# A helical minibinder against a DUF1273 protein

A tyrosine on one of the target's helices, surrounded by other tyrosines and by leucines, formed the centre of this binding site. The target was a DUF1273 domain-containing protein from a Clostridiales bacterium, or possibly one domain of it, and the binder was a 77-residue minibinder. All structures and all gains or losses in binding were computed, and none was checked by experiment.

Target sequence: MKTCCFIGHRNVEGTPELRERLKDVVRRLITEKGVSRFLFGSKSLFDDLCHEVVTKLREEYPQIRRVYVRTYYTELGEQYTKYLLKSYEDTYLPEGVEKAGRAAYVERNQEMIKASEYCVFYYDENYKPKERKYSRRNLTYYQPKSGTEVAYEYAKRKGKEIINLKVGECELKS

Starting binder: NEESPEEKDKLMDIKLKVFFYFESGYVLQLIKLGREVAQDIAKADGASEKFKKALKKLLKEVKEARDIVLEEKKKLQ

Predicted structure:
Amino acid sequence: MKTCCFIGHRNVEGTPELRERLKDVVRRLITEKGVSRFLFGSKSLFDDLCHEVVTKLREEYPQIRRVYVRTYYTELGEQYTKYLLKSYEDTYLPEGVEKAGRAAYVERNQEMIKASEYCVFYYDENYKPKERKYSRRNLTYYQPKSGTEVAYEYAKRKGKEIINLKVGECELKS
Amino acid sequence: NEESPEEKDKLMDIKLKVFFYFESGYVLQLIKLGREVAQDIAKADGASEKFKKALKKLLKEVKEARDIVLEEKKKLQ
């Protein structure tokens, strides 16, 4: 049983072309690589697109599981779990993620990558986050890495198989 | 002055949606939910005072969640 996660920029244009490429990649992950477990984060249109595609593919491959990986604790407890299970087969909050503050999404993405053999990205290497030169303590220009870039570098460092849908042709390695 | 079972279910549904849309970053859904909750407040003529107060508190939470997510989007542009 193999696992795939999805990570991408918050703003992604879900063109018919991108949707079809994603569908082809996911179908090949299921049929050729034996992937049956798909991890979803939150806070991006790419995650929405991926959830929609995987949900439709469950009609052909009912064995695949959609897993929502949470970022924050909530006192709503099992009621929130029950709510999520309307659209996912499983959900969990990785230990320690919510206590990372601003880094919570970074840590959540890293936990998803660690749990996966395959990482499907929508990552533009030319993407630059909003300028931060006036960050109150620093009068010089500062351009931070995006959350997607941090995740991509982590996945490379961990030796995961990466499929980046932004870079045109996306081949699964045999 | 207790909320009816239907009123409790409604409040819980709103709470679940606020948290999910916040965690997911769904700004448009937070805006839509805020409008829906405001309409519920306007239609609550015969409802318990506890329910009306809870709806008003939830509307504030929806607006706060919306503002936080909008600010986060500005940081990513």

That tyrosine was the target's Y80. The binder's first helix lay across it, presenting L16, F19, F20 and E23 to a surface that also included the target's Y68, Y72, L76 and Y83. Further along, binder residues S24, Y26 and E72 reached a polar patch around the target's K43 and D48. Each design below mutated the best design so far and was compared with it.

## 1. F19Y

F19Y scored far below the starting design. The binder's F19, in the first helix, had packed against the target's Y72, T74 and Y80, whereas the tyrosine variant had no reliable placement. The added hydroxyl may have lacked room or a hydrogen-bonding partner there. F19 was retained.

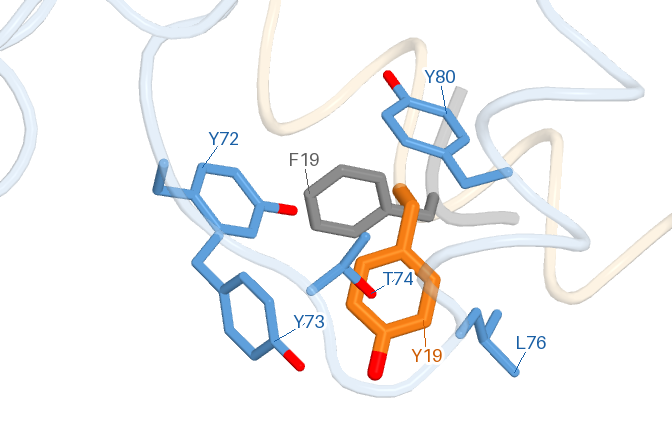
F19Y near target residues Y72, T74, L76 and Y80, with the old side chain in gray, the new one in orange and the target's residues in blue. Only one of the repeated predictions is pictured each time, with dashes for its possible hydrogen bonds; the text goes by what most predictions agree on, which may be fewer bonds.

## 2. E23A

With E23A, the design scored far below the start. The binder's glutamate had hydrogen-bonded to the target's Y68 and Y80 and to the backbone of its T71 and Y72. Alanine can form none of these side-chain bonds, which probably explains why the complex could no longer be modelled with confidence. The mutation was discarded.

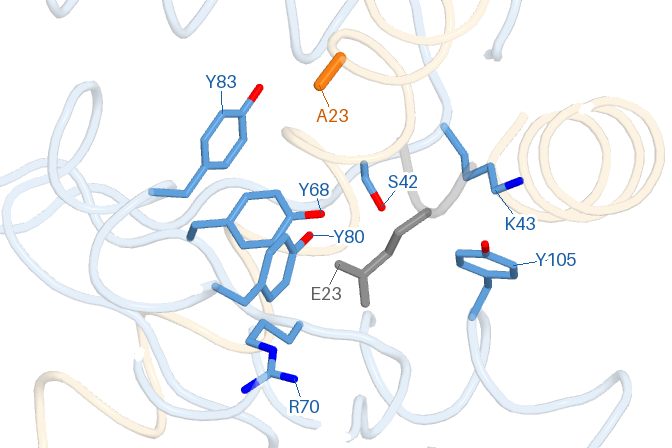
E23A laid onto the earlier pose, with target residues including Y68, R70 and Y80.

## 3. F19I

F19I scored above the starting design. Isoleucine kept the packing against the target's T74 and Y80 and exchanged its Y72 for its L76. An aromatic ring was therefore dispensable at this position, and a branched hydrocarbon apparently suited the neighbouring leucine. This became the best design so far.

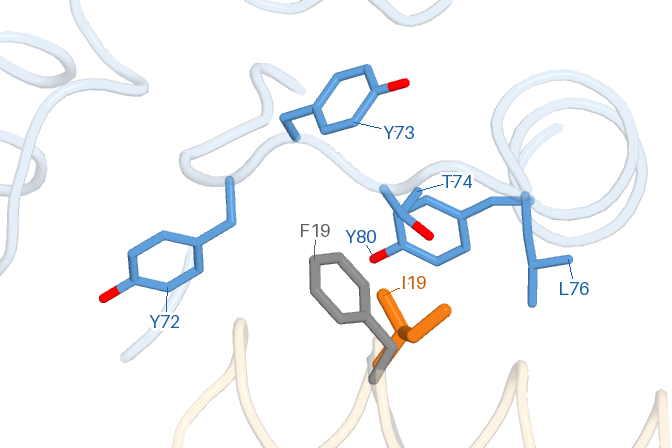
F19I among target residues Y72, T74, L76 and Y80.

## 4. Y26E

The Y26E variant scored below the best design so far. From the loop after the first helix, the binder's Y26 had hydrogen-bonded to the target's D48. Glutamate, which carries the same charge as D48, bonded instead to the target's S42 and the backbone of K43 and S44. The binder shifted, and its M12 and L16 left the target's L76 while its K17 left Y83. The new polar contacts apparently did not repay these losses, and Y26 stayed.

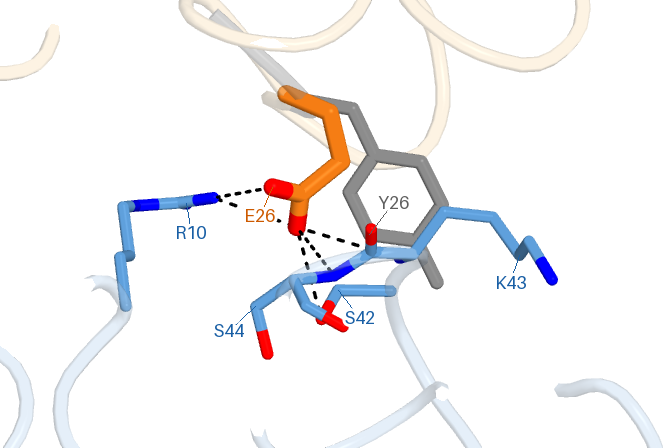
Y26E beside target residues S42, K43 and S44, with the old binder laid onto the new pose.

## 5. F20M

F20M scored far below the best design so far. The binder's F20 had sat among the target's Y68, Y80, Y83 and L84, but methionine gave no dependable model of the complex. Although hydrophobic, a flexible chain probably could not replace a flat, rigid ring in this aromatic pocket. It was not adopted.

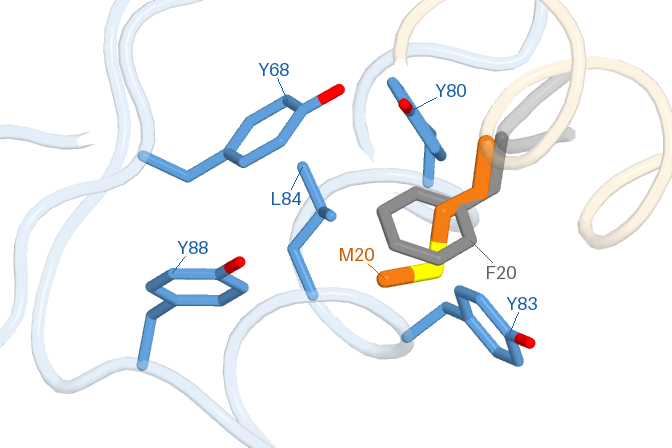
F20M amid target residues Y68, Y80, Y83, L84 and Y88.

## 6. L76Q

Making L76Q in the binder's terminal loop produced a design that scored far below the best so far. The leucine had only grazed the target's R10 and Y127, yet the glutamine variant found no convincing position on the target. Such faint contacts do not explain so large an effect. The leucine remained.

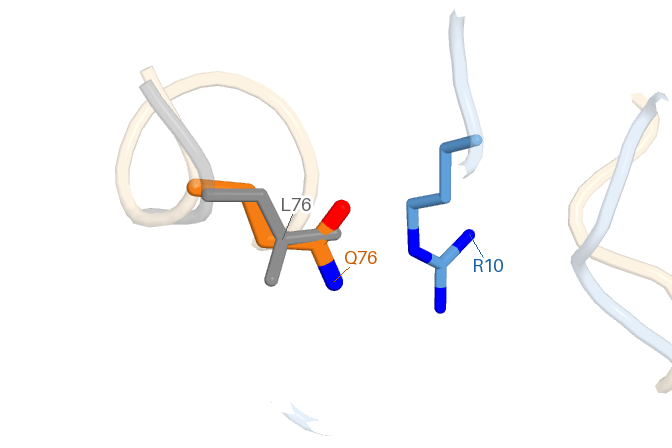
The binder's L76Q near the target's R10, with the variant laid onto the earlier pose.

## 7. L16I

L16I also scored far below the best design so far. In the first helix, isoleucine touched the target's L76, Q79, Y80 and Y83, just as leucine had. Elsewhere, the binder's E23 gained a hydrogen bond to the target's T71, and its K17 lost contact with the target's Y83. These small changes hardly account for the result, though isoleucine's branch near the backbone may have fitted the helix less well. L16 was kept.

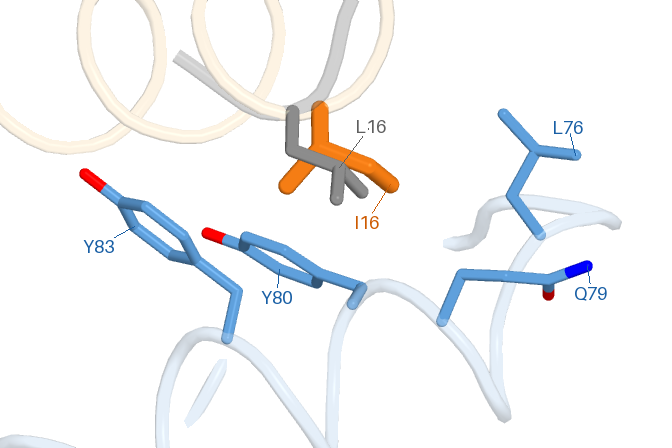
L16I facing target residues L76, Q79, Y80 and Y83.

## 8. E72M

The design carrying E72M scored above the best so far. The binder's E72, in the third helix, had formed a salt bridge with the target's K43 at the start, but by this stage it merely brushed the target's R102. Methionine packed against both R102 and Y105, plausibly because a long nonpolar chain can lie along an arginine stem and a tyrosine ring.

The binder also moved. Its M12, K15 and L16 drew away from the target's L76, while its E23 gained contacts with the target's T71 and Y80, and its Y26 with S44. E72M was carried forward alongside F19I.

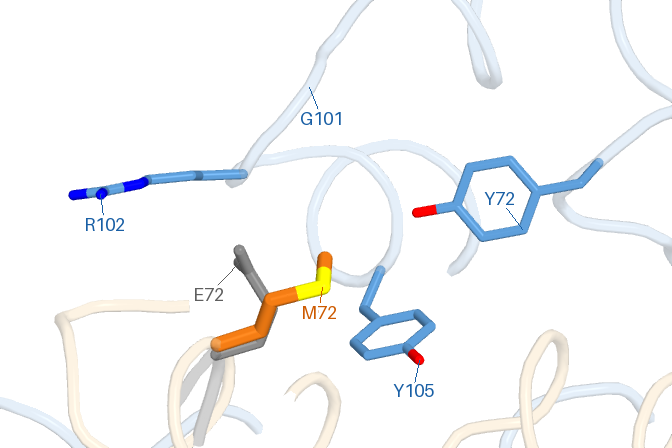
E72M near target residues R102 and Y105, with the old binder laid onto the new pose.

## 9. S24I

S24I scored far below this new best. At the end of the first helix, the binder's S24 had rested against the target's K43, and their backbones shared a hydrogen bond. With isoleucine, the binder's position became uncertain. So close an approach probably left little space for a bulky branched side chain, and serine was retained.

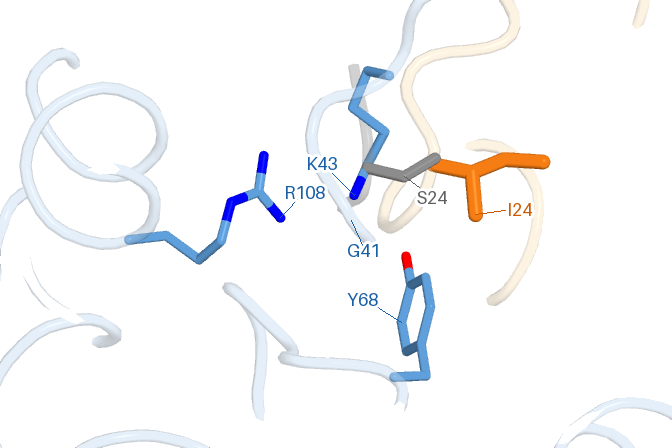
S24I near target residues G41, K43, Y68 and R108.

## 10. I19F/F20Y/E23D

Together, I19F/F20Y/E23D scored above the best design so far. The restored F19 again packed against the target's Y72, T74 and Y80, giving up its L76. Y20 kept a ring among the target's Y68, Y80, Y83 and L84 and added a hydrogen bond to Y88. The shorter D23 lost its bond to the target's Y80 but kept the one to Y68, and it bonded to the backbone of T71 and Y72. The binder's L16 and K17 also met the target's L76 and Y83, respectively.

The three mutations may have fitted one another as well as the target, but none could be credited alone. All were carried forward, together with M72.

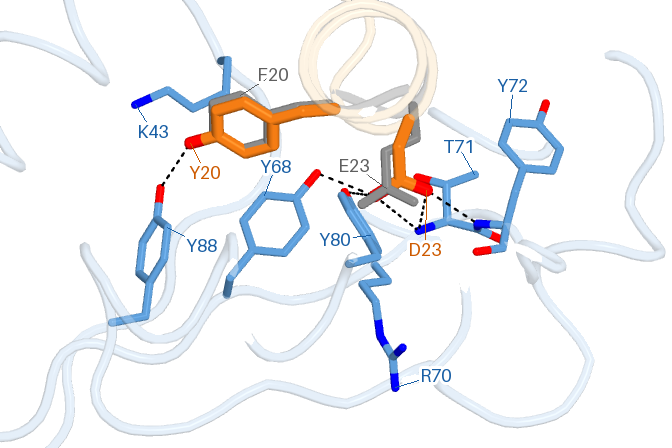
E23D and F20Y among target residues including Y68, T71, Y72, Y80 and Y88.

## 11. F19P/Y20F/K74Q

F19P/Y20F/K74Q scored far below the best design so far, and no trustworthy complex emerged. Y20F removed the hydroxyl that had bonded to the target's Y88, while the binder's K74, in the third helix, had scarcely reached the target's P144. Proline was the likeliest cause, since it disrupts helices and replaced a well-packed ring, but it was not tested alone. The set was dropped.

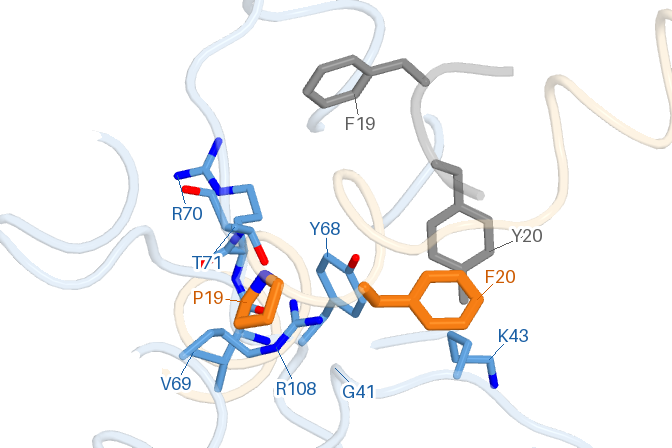
Y20F and F19P laid onto the earlier pose, with target residues including Y68, R70 and T71.

## 12. Y20L/G25Q/K73E

The combination Y20L/G25Q/K73E scored far below the best design so far. In a shifted pose, L20 touched the target's K43 and Y68 but no longer its Y80, Y83, L84 or Y88. Q25, replacing a loop glycine with only faint contacts, packed against the target's R10 and Y105. E73, in the third helix, formed a salt bridge with R10, where lysine had had no steady partner. Leaving the aromatic pocket may have outweighed these gains, although the effects could not be separated. None was kept.

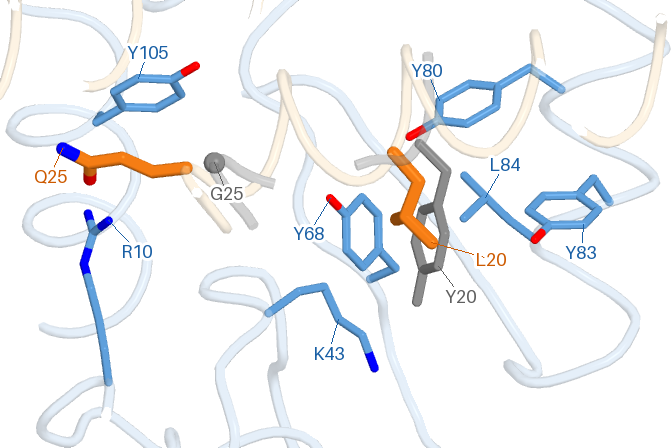
Y20L and G25Q with target residues including R10, K43, Y68, Y80 and Y105.

## 13. Y20I

On its own, Y20I scored far below the best design so far, and the binder could not be placed reliably. Isoleucine offers neither the ring that had packed among the target's tyrosines nor the hydroxyl that had reached its Y88. As with methionine, hydrophobicity alone seemed insufficient, and Y20 stayed.

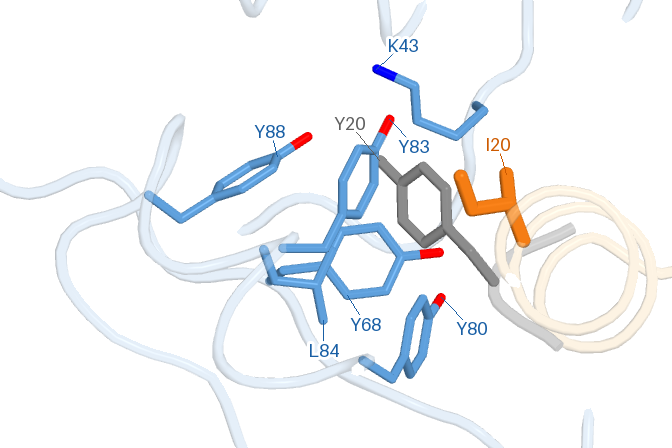
Y20I among target residues Y68, Y80, Y83, L84 and Y88.

## 14. M12V/D23N/Y26H

M12V/D23N/Y26H yielded a design that scored far below the best so far and had no well-defined pose. Valine shortened a first-helix side chain that had touched the target's Q79. Asparagine neutralized the carboxylate that had bonded to the target's Y68 and nearby backbone, and histidine replaced the tyrosine bonded to its D48. Any of these could have contributed, and all were set aside.

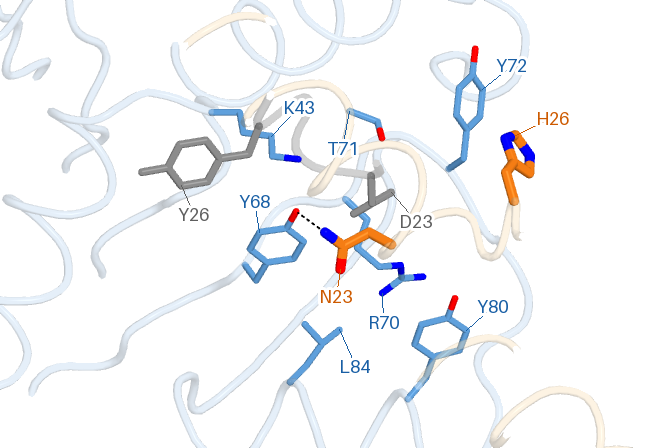
D23N and Y26H with target residues including K43, Y68, T71 and Y72.

## 15. K17D

K17D scored far below the best design so far. The binder's lysine had packed against the target's Y83, whereas aspartate hydrogen-bonded to it. The binder shifted, gaining contacts with the target's K43 and Y105. Its backbone bond to the target's R108 passed from D23 to S24, while S24 lost the target's Y68 and Y26 lost S44. The new bond may have come at the cost of a poorer overall fit. K17 was retained.

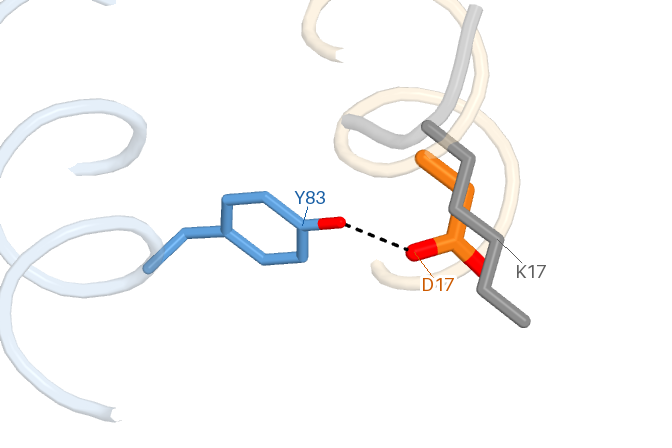
K17D beside the target's Y83.

## The best design and what the target wants

Design 10 was the best overall. It differed from the start by F20Y/E23D/E72M, scored far above it and had a confidently predicted interface.

Final binder: NEESPEEKDKLMDIKLKVFYYFDSGYVLQLIKLGREVAQDIAKADGASEKFKKALKKLLKEVKEARDIVLEMKKKLQ

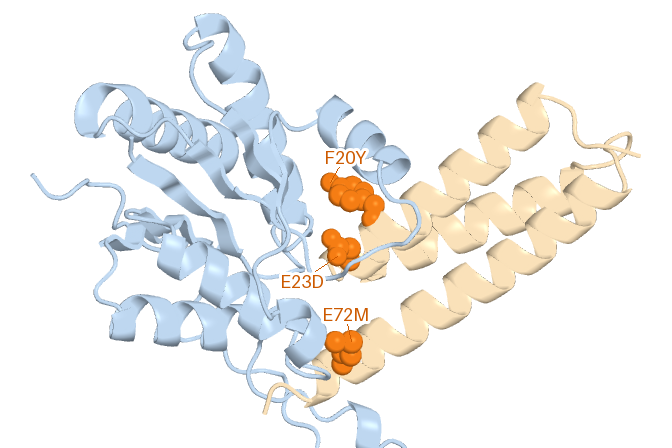
The final complex, with the target in pale blue, the binder in pale orange and the side chains that differ from the start as orange spheres.

The predictions favored an interface carried by the binder's first helix. Position 20 called for an aromatic ring among the target's Y68, Y80, Y83 and L84, with tyrosine also reaching Y88. Position 23 favored a carboxylate, glutamate or aspartate, able to bond to the target's Y68 and the backbone around T71. Position 19 accepted phenylalanine or isoleucine, and position 16 preferred leucine.

Around this core, the models favored lysine at binder position 17, a small serine at 24, tyrosine at 26 facing the target's D48, and methionine at 72 against its R102 and Y105. They argued against aliphatic side chains at 20, alanine at 23, tyrosine at 19, isoleucine at 16 or 24, and glutamine in place of the binder's L76. They also disfavored acids at 17 and 26, whose new hydrogen bonds came with a displaced binder and weaker predicted binding.